# Reading a minibinder's interface with YsnE

The target is the putative N-acetyltransferase YsnE from Gammaproteobacteria: MSIVVQKDNLSDGAIIELLKSHLEQMYLHSPPESVHALKPDKLIDPTITFWSARVNGVLAGCGALKEVSPVLGEIKSMKTSQGFLRMGIARAVLKAILGEAQKRKYREVKLETGSSKHFAPAIALYQQYGFEPCRPFANYSEDPHSLFFTKKL

The starting design is a 71-residue minibinder: QNEPITKEEIREEIKKYRKEFRLPFEVDDLEKAVYKYAKLNGVKEITKEHILLVMIIIILLNLGKYMKLDQ

Predicted complex (target, then binder):
Amino acid sequence: MSIVVQKDNLSDGAIIELLKSHLEQMYLHSPPESVHALKPDKLIDPTITFWSARVNGVLAGCGALKEVSPVLGEIKSMKTSQGFLRMGIARAVLKAILGEAQKRKYREVKLETGSSKHFAPAIALYQQYGFEPCRPFANYSEDPHSLFFTKKL
Amino acid sequence: QNEPITKEEIREEIKKYRKEFRLPFEVDDLEKAVYKYAKLNGVKEITKEHILLVMIIIILLNLGKYMKLDQ
């Protein structure tokens, strides 16, 4: 069984069912008011590249790479479908993103992730790939729910 | 299914997705994002699929904030 990771503009909409189910669970317990920090039009950004991961044609995960500057990339939107956890999906997506970052000649790749123990497997994966803790970057600020990591290339 | 739609239909489709996905953004701000997408990608006539794609992008790029609050 192989994981196929590809750049993906997400235009076929396959990820919608995964997102819709996940968002409904989140909103039952958490009002979305805290997400007003960024205007939606700022998210429509040609410097962001998306990847999908598929197992036997089934969408299993995704991730993104934003060019923050000519020498700095940010990994964003890392998500593994609940039915595909612990199958190496996040690792495969991360490897593809890091390969692109090296092709682009970035000096560093950074990311923000959650601080709860739910994110411990993701953090362990990032650290296996040479990511180290860092201070908030770009427009991020200190946040008890966030941890920040950087990898020099 | 991917027929061009009017400006009023664009706003109604945005309102539909705003409600369905419970997006915490003003309709005007979501509409700006749709027109920005069309401009950047050379889309001459906006379709319902373009609107949906913009909503997906907005959700994916904000997903980390939602995920940090969901235990």

The binder's third helix lies along a hydrophobic surface that includes target L10, I16, L19, L23 and F50. Its second helix covers target K39, P40, D41 and I44, while its first reaches target I16 and K20. Every structure and effect described here comes from computation, and none from experiment.

Each step makes one or more replacements in the parent sequence, the best design up to that point.

## The tail and the third helix

What happens when K68N puts a short, neutral side chain in the binder's tail?

Prediction: computed binding stays about the same, and the parent keeps K68. The lysine forms a salt bridge with target E112 and rests against T113, G114 and F119, whereas asparagine only grazes target H118. The salt bridge apparently contributes little.

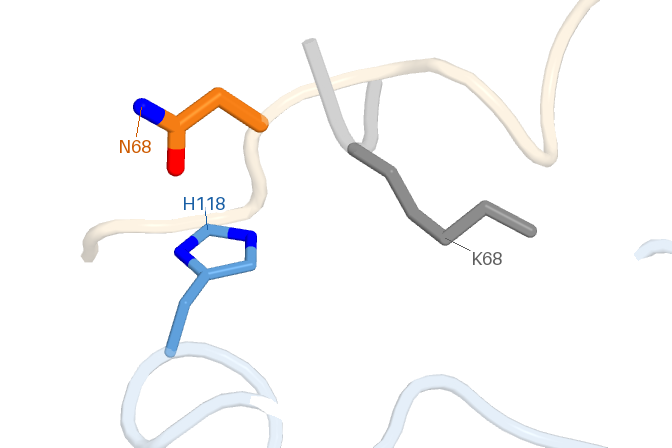
K68N near target H118, with the old binder overlaid on the new pose, the old side chain gray, the new orange and the target blue. Only one of the repeated predictions is pictured each time, with dashes for its possible hydrogen bonds; the discussion ignores those that don't recur across predictions.

How does I56T, a small polar residue in the third helix, fare?

Prediction: the design is predicted to bind better, and T56 joins the parent sequence. Isoleucine touches target L10 and I16, while threonine touches I15 and I16. Binder Y17, F21 and I57 also gain contacts with target I16, L19 and L10, respectively, so the smaller side chain may let its neighbors settle closer.

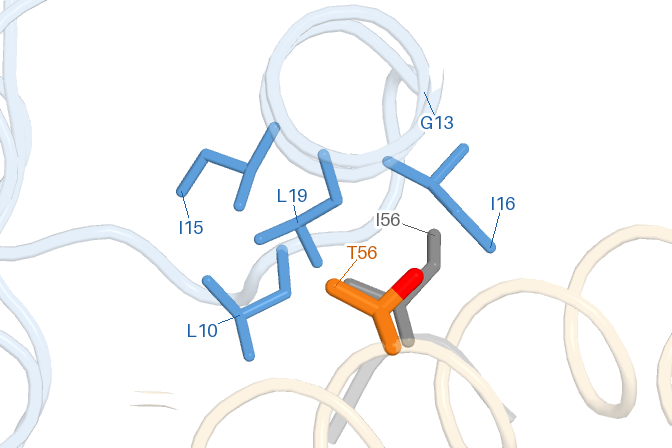
I56T among target L10, G13, I15, I16 and L19.

## The first helix and its loop

Can leucine stand in for the loop's aromatic ring in F25L?

Prediction: computed binding goes down, so F25 stays. Phenylalanine lies against target P40, while leucine turns to target L38 and L43. Binder L30 and A33 lose touch with that proline too. Aromatic rings stack well on proline, and this one may help seat the second helix.

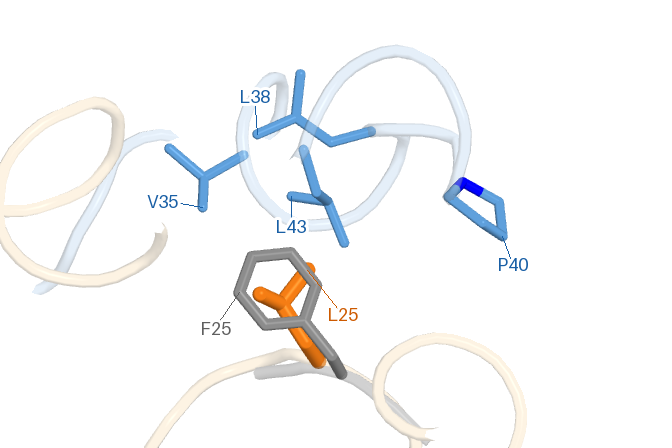
F25L beside target V35, L38, P40 and L43.

What about F21V, in the first helix?

Prediction: modelled affinity falls, and the parent keeps F21. Phenylalanine spans target I16, L19, K20 and L23, with a backbone hydrogen bond to Y27. Valine retains only the L23 contact and is probably too small to cover this patch.

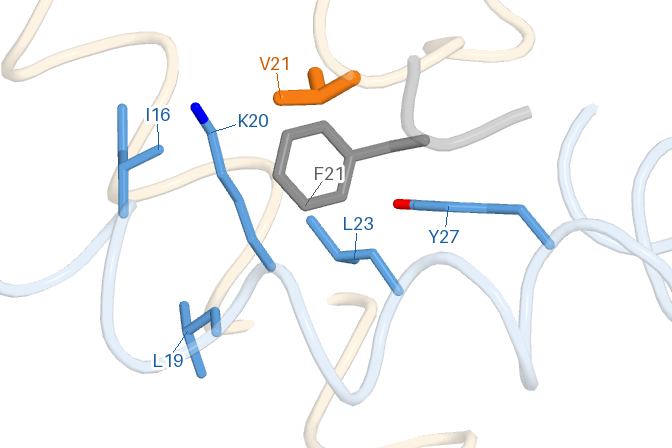
F21V facing target I16, L19, K20, L23 and Y27.

## Along the third helix

What do T56V, Y66F, K68I and L69S do together in the third helix and tail?

Prediction: this variant is expected to bind worse and is set aside. V56 adds target L10 to threonine's contacts, and F66 keeps target M26 but loses V35. Binder residue 68 moves from target H29, its partner in this parent, to H118, while S69 loosens the contact with target K79. The neighboring contacts gained with T56 also vanish, though no single replacement can be blamed.

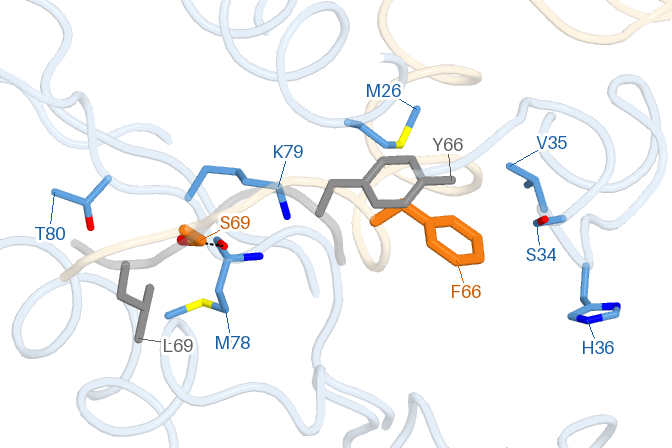
Y66F and L69S with target M26, V35, K79 and nearby residues.

How does the interface respond to A33I in the second helix with I57Y, I59V and L60I in the third?

Prediction: computed binding goes down sharply, and none is kept. In the parent, A33 meets target P40 and I44, while the other three cover target L10, L19, F50 and S77. The variant cannot be placed reliably, so its contacts are unknown. Reshaping so much of a close-fitting surface plausibly spoils the fit.

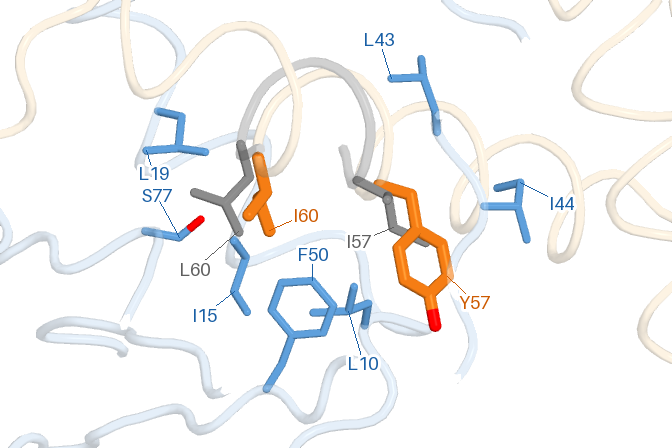
L60I and I57Y with target L10, L19, F50, S77 and their neighbors.

What follows when N62W puts a large aromatic group on the third helix?

Prediction: modelled affinity rises greatly, and W62 is carried forward. Asparagine touches only target A37 in the parent, whereas tryptophan reaches target L23, M26, Y27 and V35. The binder shifts, bringing its I59 against target I16 and L23 while giving up some other contacts. The broad ring likely buries hydrophobic surface that asparagine cannot.

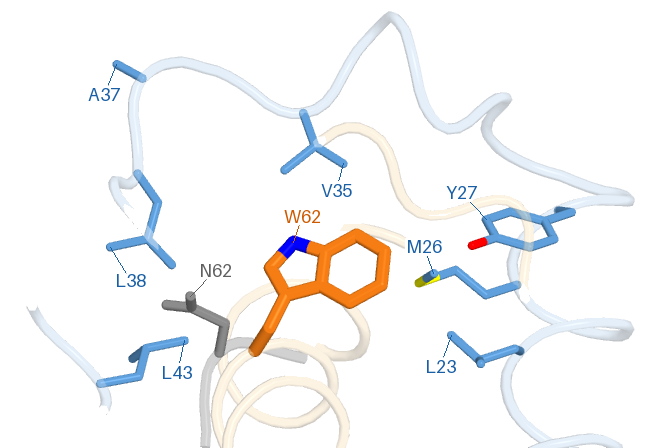
N62W amid target L23, M26, Y27, V35 and A37.

## Around the rim

Does a positive charge in the tail, L69K, make a difference?

Prediction: computed binding is essentially unchanged, so L69 remains. Leucine touches target H145, and lysine finds no lasting partner. As at binder position 68, a tail contact seems dispensable.

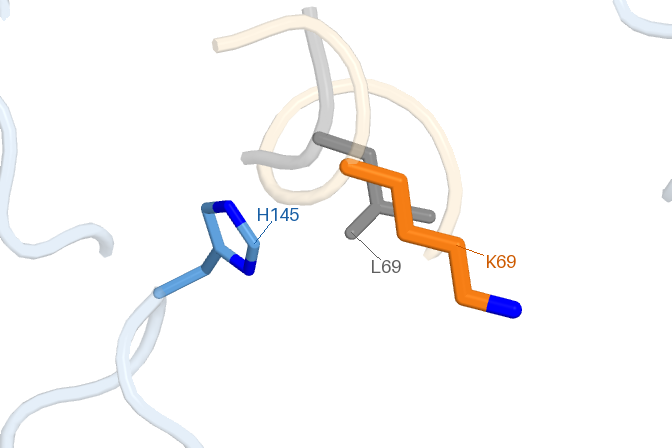
L69K near target H145.

And if R22K exchanges one positive residue for another in the first loop?

Prediction: expected affinity holds steady, and the parent keeps R22. Both residues lean on target Y27 and make a backbone hydrogen bond to it, an interaction that needs no particular side chain.

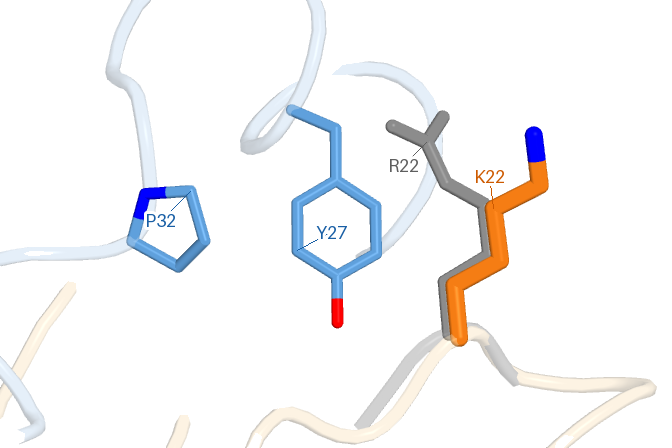
R22K beside target Y27 and P32.

What comes of removing a negative charge from the first helix with E20L?

Prediction: the variant is predicted to bind about as well, and E20 stays. Glutamate forms a salt bridge with target K20 but also sits near the negative target E17. Leucine merely brushes K20, so the lost attraction and the relieved repulsion may cancel.

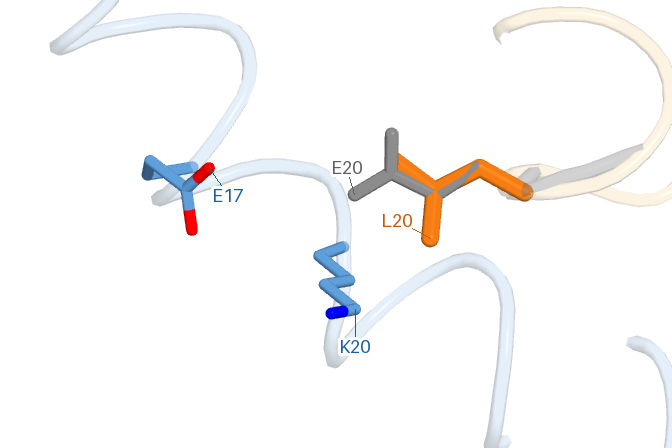
E20L opposite target E17 and K20.

## The middle and end of the third helix

How does the flexible side chain of L60M suit the center of the site?

Prediction: computed binding hardly moves, leaving L60 in place. Methionine keeps leucine's contacts with target L19, F50, C62 and S77, adding G63 and a backbone hydrogen bond to S77. Some contacts elsewhere are lost, and the pocket appears to accept either hydrophobic residue.

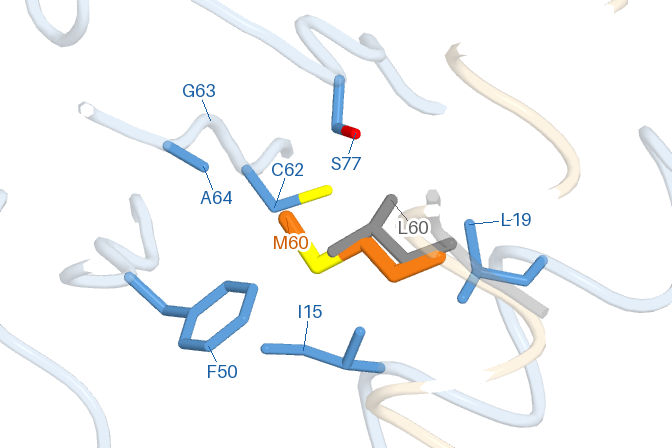
L60M among target L19, F50, C62, G63 and S77.

What happens when Y66I removes both a ring and a hydroxyl?

Prediction: modelled affinity is much the same, and Y66 is retained. Tyrosine touches target M26, S30 and V35 and hydrogen-bonds to the backbone of S30 and P31. Isoleucine keeps only M26. Such bonds may be worth little where water can replace them.

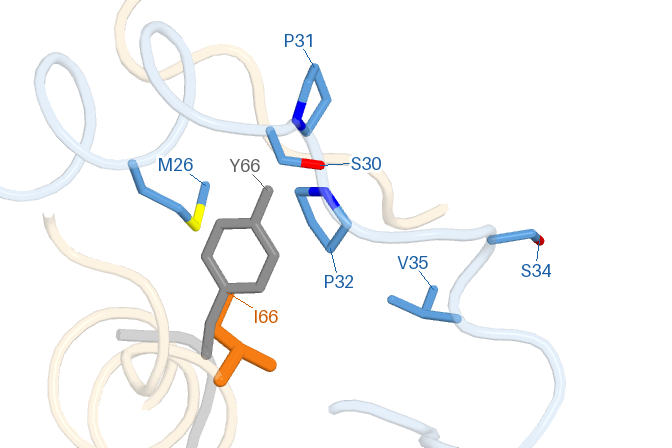
Y66I with target M26, S30, P31 and V35.

## The first and second helices

Does the length of an acidic side chain matter in the second helix, as in D29E?

Prediction: computed binding stays level, and so D29 remains. Either acid forms a salt bridge with target K39 and lies against P40, suggesting that the extra reach is unnecessary.

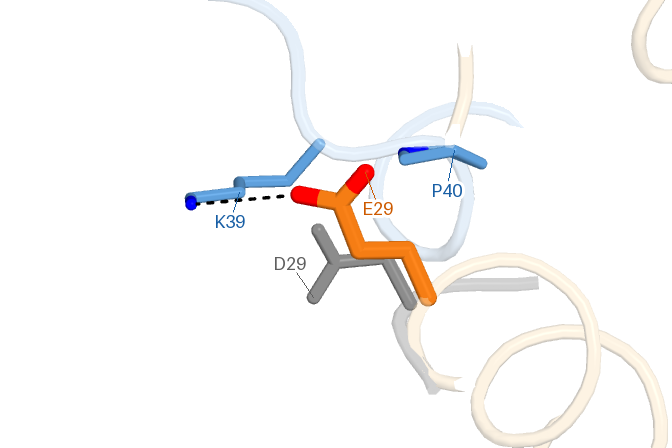
D29E next to target K39 and P40.

What if K32E reverses a charge one turn along?

Prediction: expected affinity shows no real change, and the parent keeps K32. Lysine touches target D41 without a salt bridge, while glutamate brings a like charge close to it. Surrounding water may soften the repulsion.

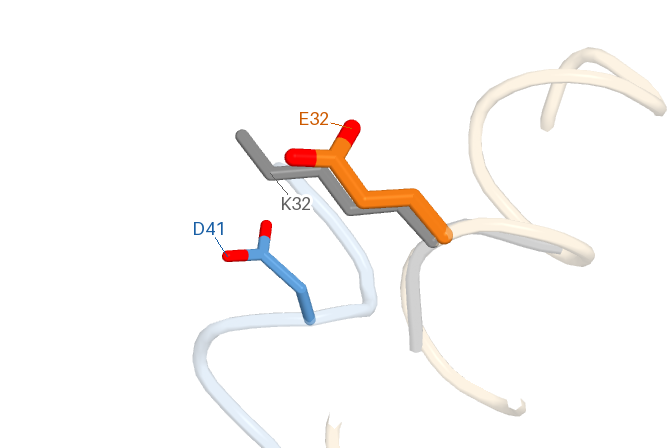
K32E beside target D41.

Back in the first helix, how does F21L fare, with a larger side chain than valine?

Prediction: it is predicted to bind worse than the parent, so F21 stays. Leucine preserves the contacts with target I16, K20, L23 and Y27, yet binder Y17 and L52 lose target I16, and binder I57 loses target L10. Together with F21V, this suggests that the ring supports the surrounding fit.

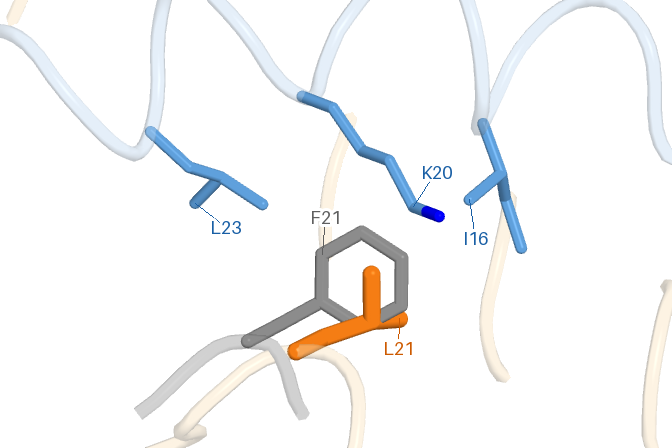
F21L against target I16, K20 and L23.

What does histidine do in the second helix, in K32H?

Prediction: computed binding is again about equal, and K32 is kept. Histidine touches target D41 just as lysine does. With K32E, this points to a tolerant position.

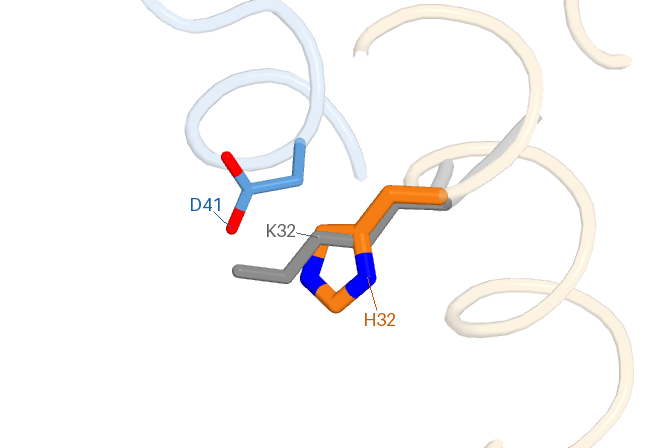
K32H near target D41.

How do E20N, D29Y, K32W and L40V act in combination across these helices?

Prediction: modelled affinity falls steeply, and the parent stands. The salt bridges to target K20 and K39 disappear. Y29 and W32 both lie on target P40, while V40 keeps leucine's contact with target P46. Binder L30 loses target P40, and binder K36 loses its hydrogen bond to the backbone of target D41. Crowding and lost charge pairing may both contribute, but this step cannot separate them.

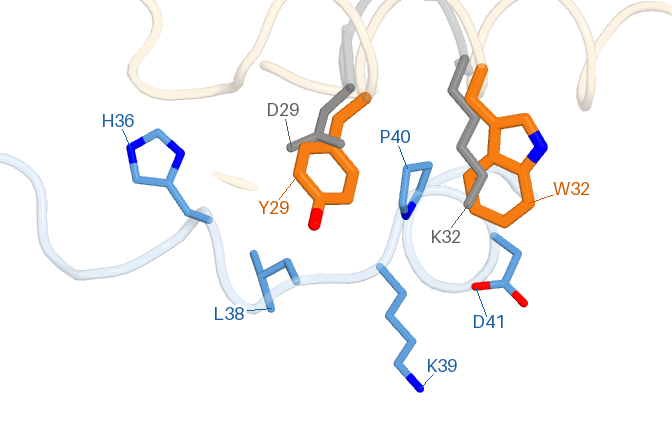
D29Y and K32W with target H36, L38, K39, P40 and D41.

## The loop, third helix and tail

What results from the scattered replacements R22Q, L53I, L63S and Q71H?

Prediction: computed binding goes up, and all four enter the parent sequence. In the third helix, I53 settles against target L10 and S11, where leucine only skims N9 and L10, and S63 keeps target M26 but loses L23 and K79. Q22 in the loop largely releases target Y27. Terminal H71 trades target S116 for faint contact with L85 and H118. Binder F21 and F25 gain target L19 and L38, respectively. Closer hydrophobic packing may outweigh the losses, but the credit belongs to the set.

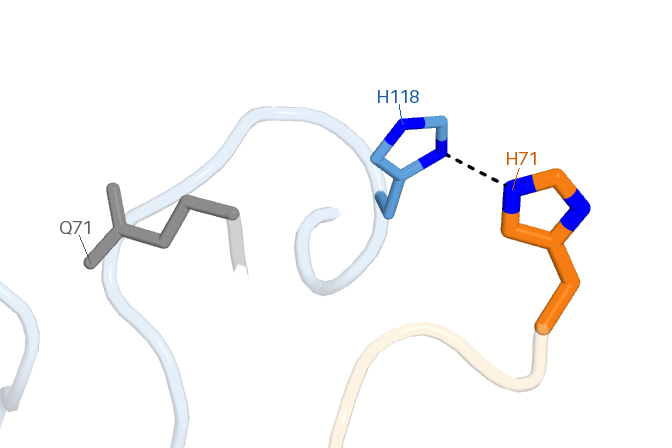
Q71H near target H118, with the old binder overlaid on the new pose.

## The whole interface

The best design carries R22Q, L53I, I56T, N62W, L63S and Q71H, has a confidently modelled interface, and is predicted to bind far better than the start: QNEPITKEEIREEIKKYRKEFQLPFEVDDLEKAVYKYAKLNGVKEITKEHILIVMTIIILLWSGKYMKLDH

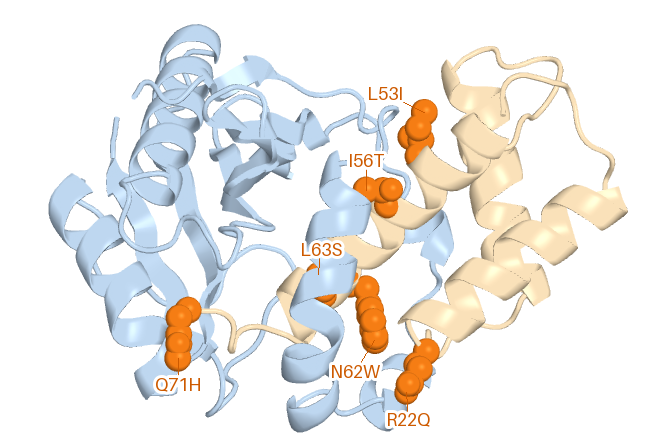
The final complex, with the target pale blue, the binder pale orange and side chains that differ from the start as orange spheres.

What, then, does YsnE want from a binder? The predictions favor a hydrophobic third helix, with binder I57, I59, L60 and L61 covering the surface around target L10, L19, L43 and F50. They prefer a small threonine at binder position 56 and phenylalanines at 21 and 25. Tryptophan at 62 gives the largest predicted gain from a single replacement, although it shows no steady target contact in the final model, leaving its role there uncertain.

Along the second helix, the favored designs keep an acid at 29 beside target K39, and K36 bonded to the target backbone. Binder positions 20, 22, 32, 66, 68 and 69 tolerate the single replacements tried, and 60 accepts methionine. The predictions argue against shrinking either phenylalanine, reshaping several central residues at once, or combining bulky rings near target P40 with the loss of salt bridges.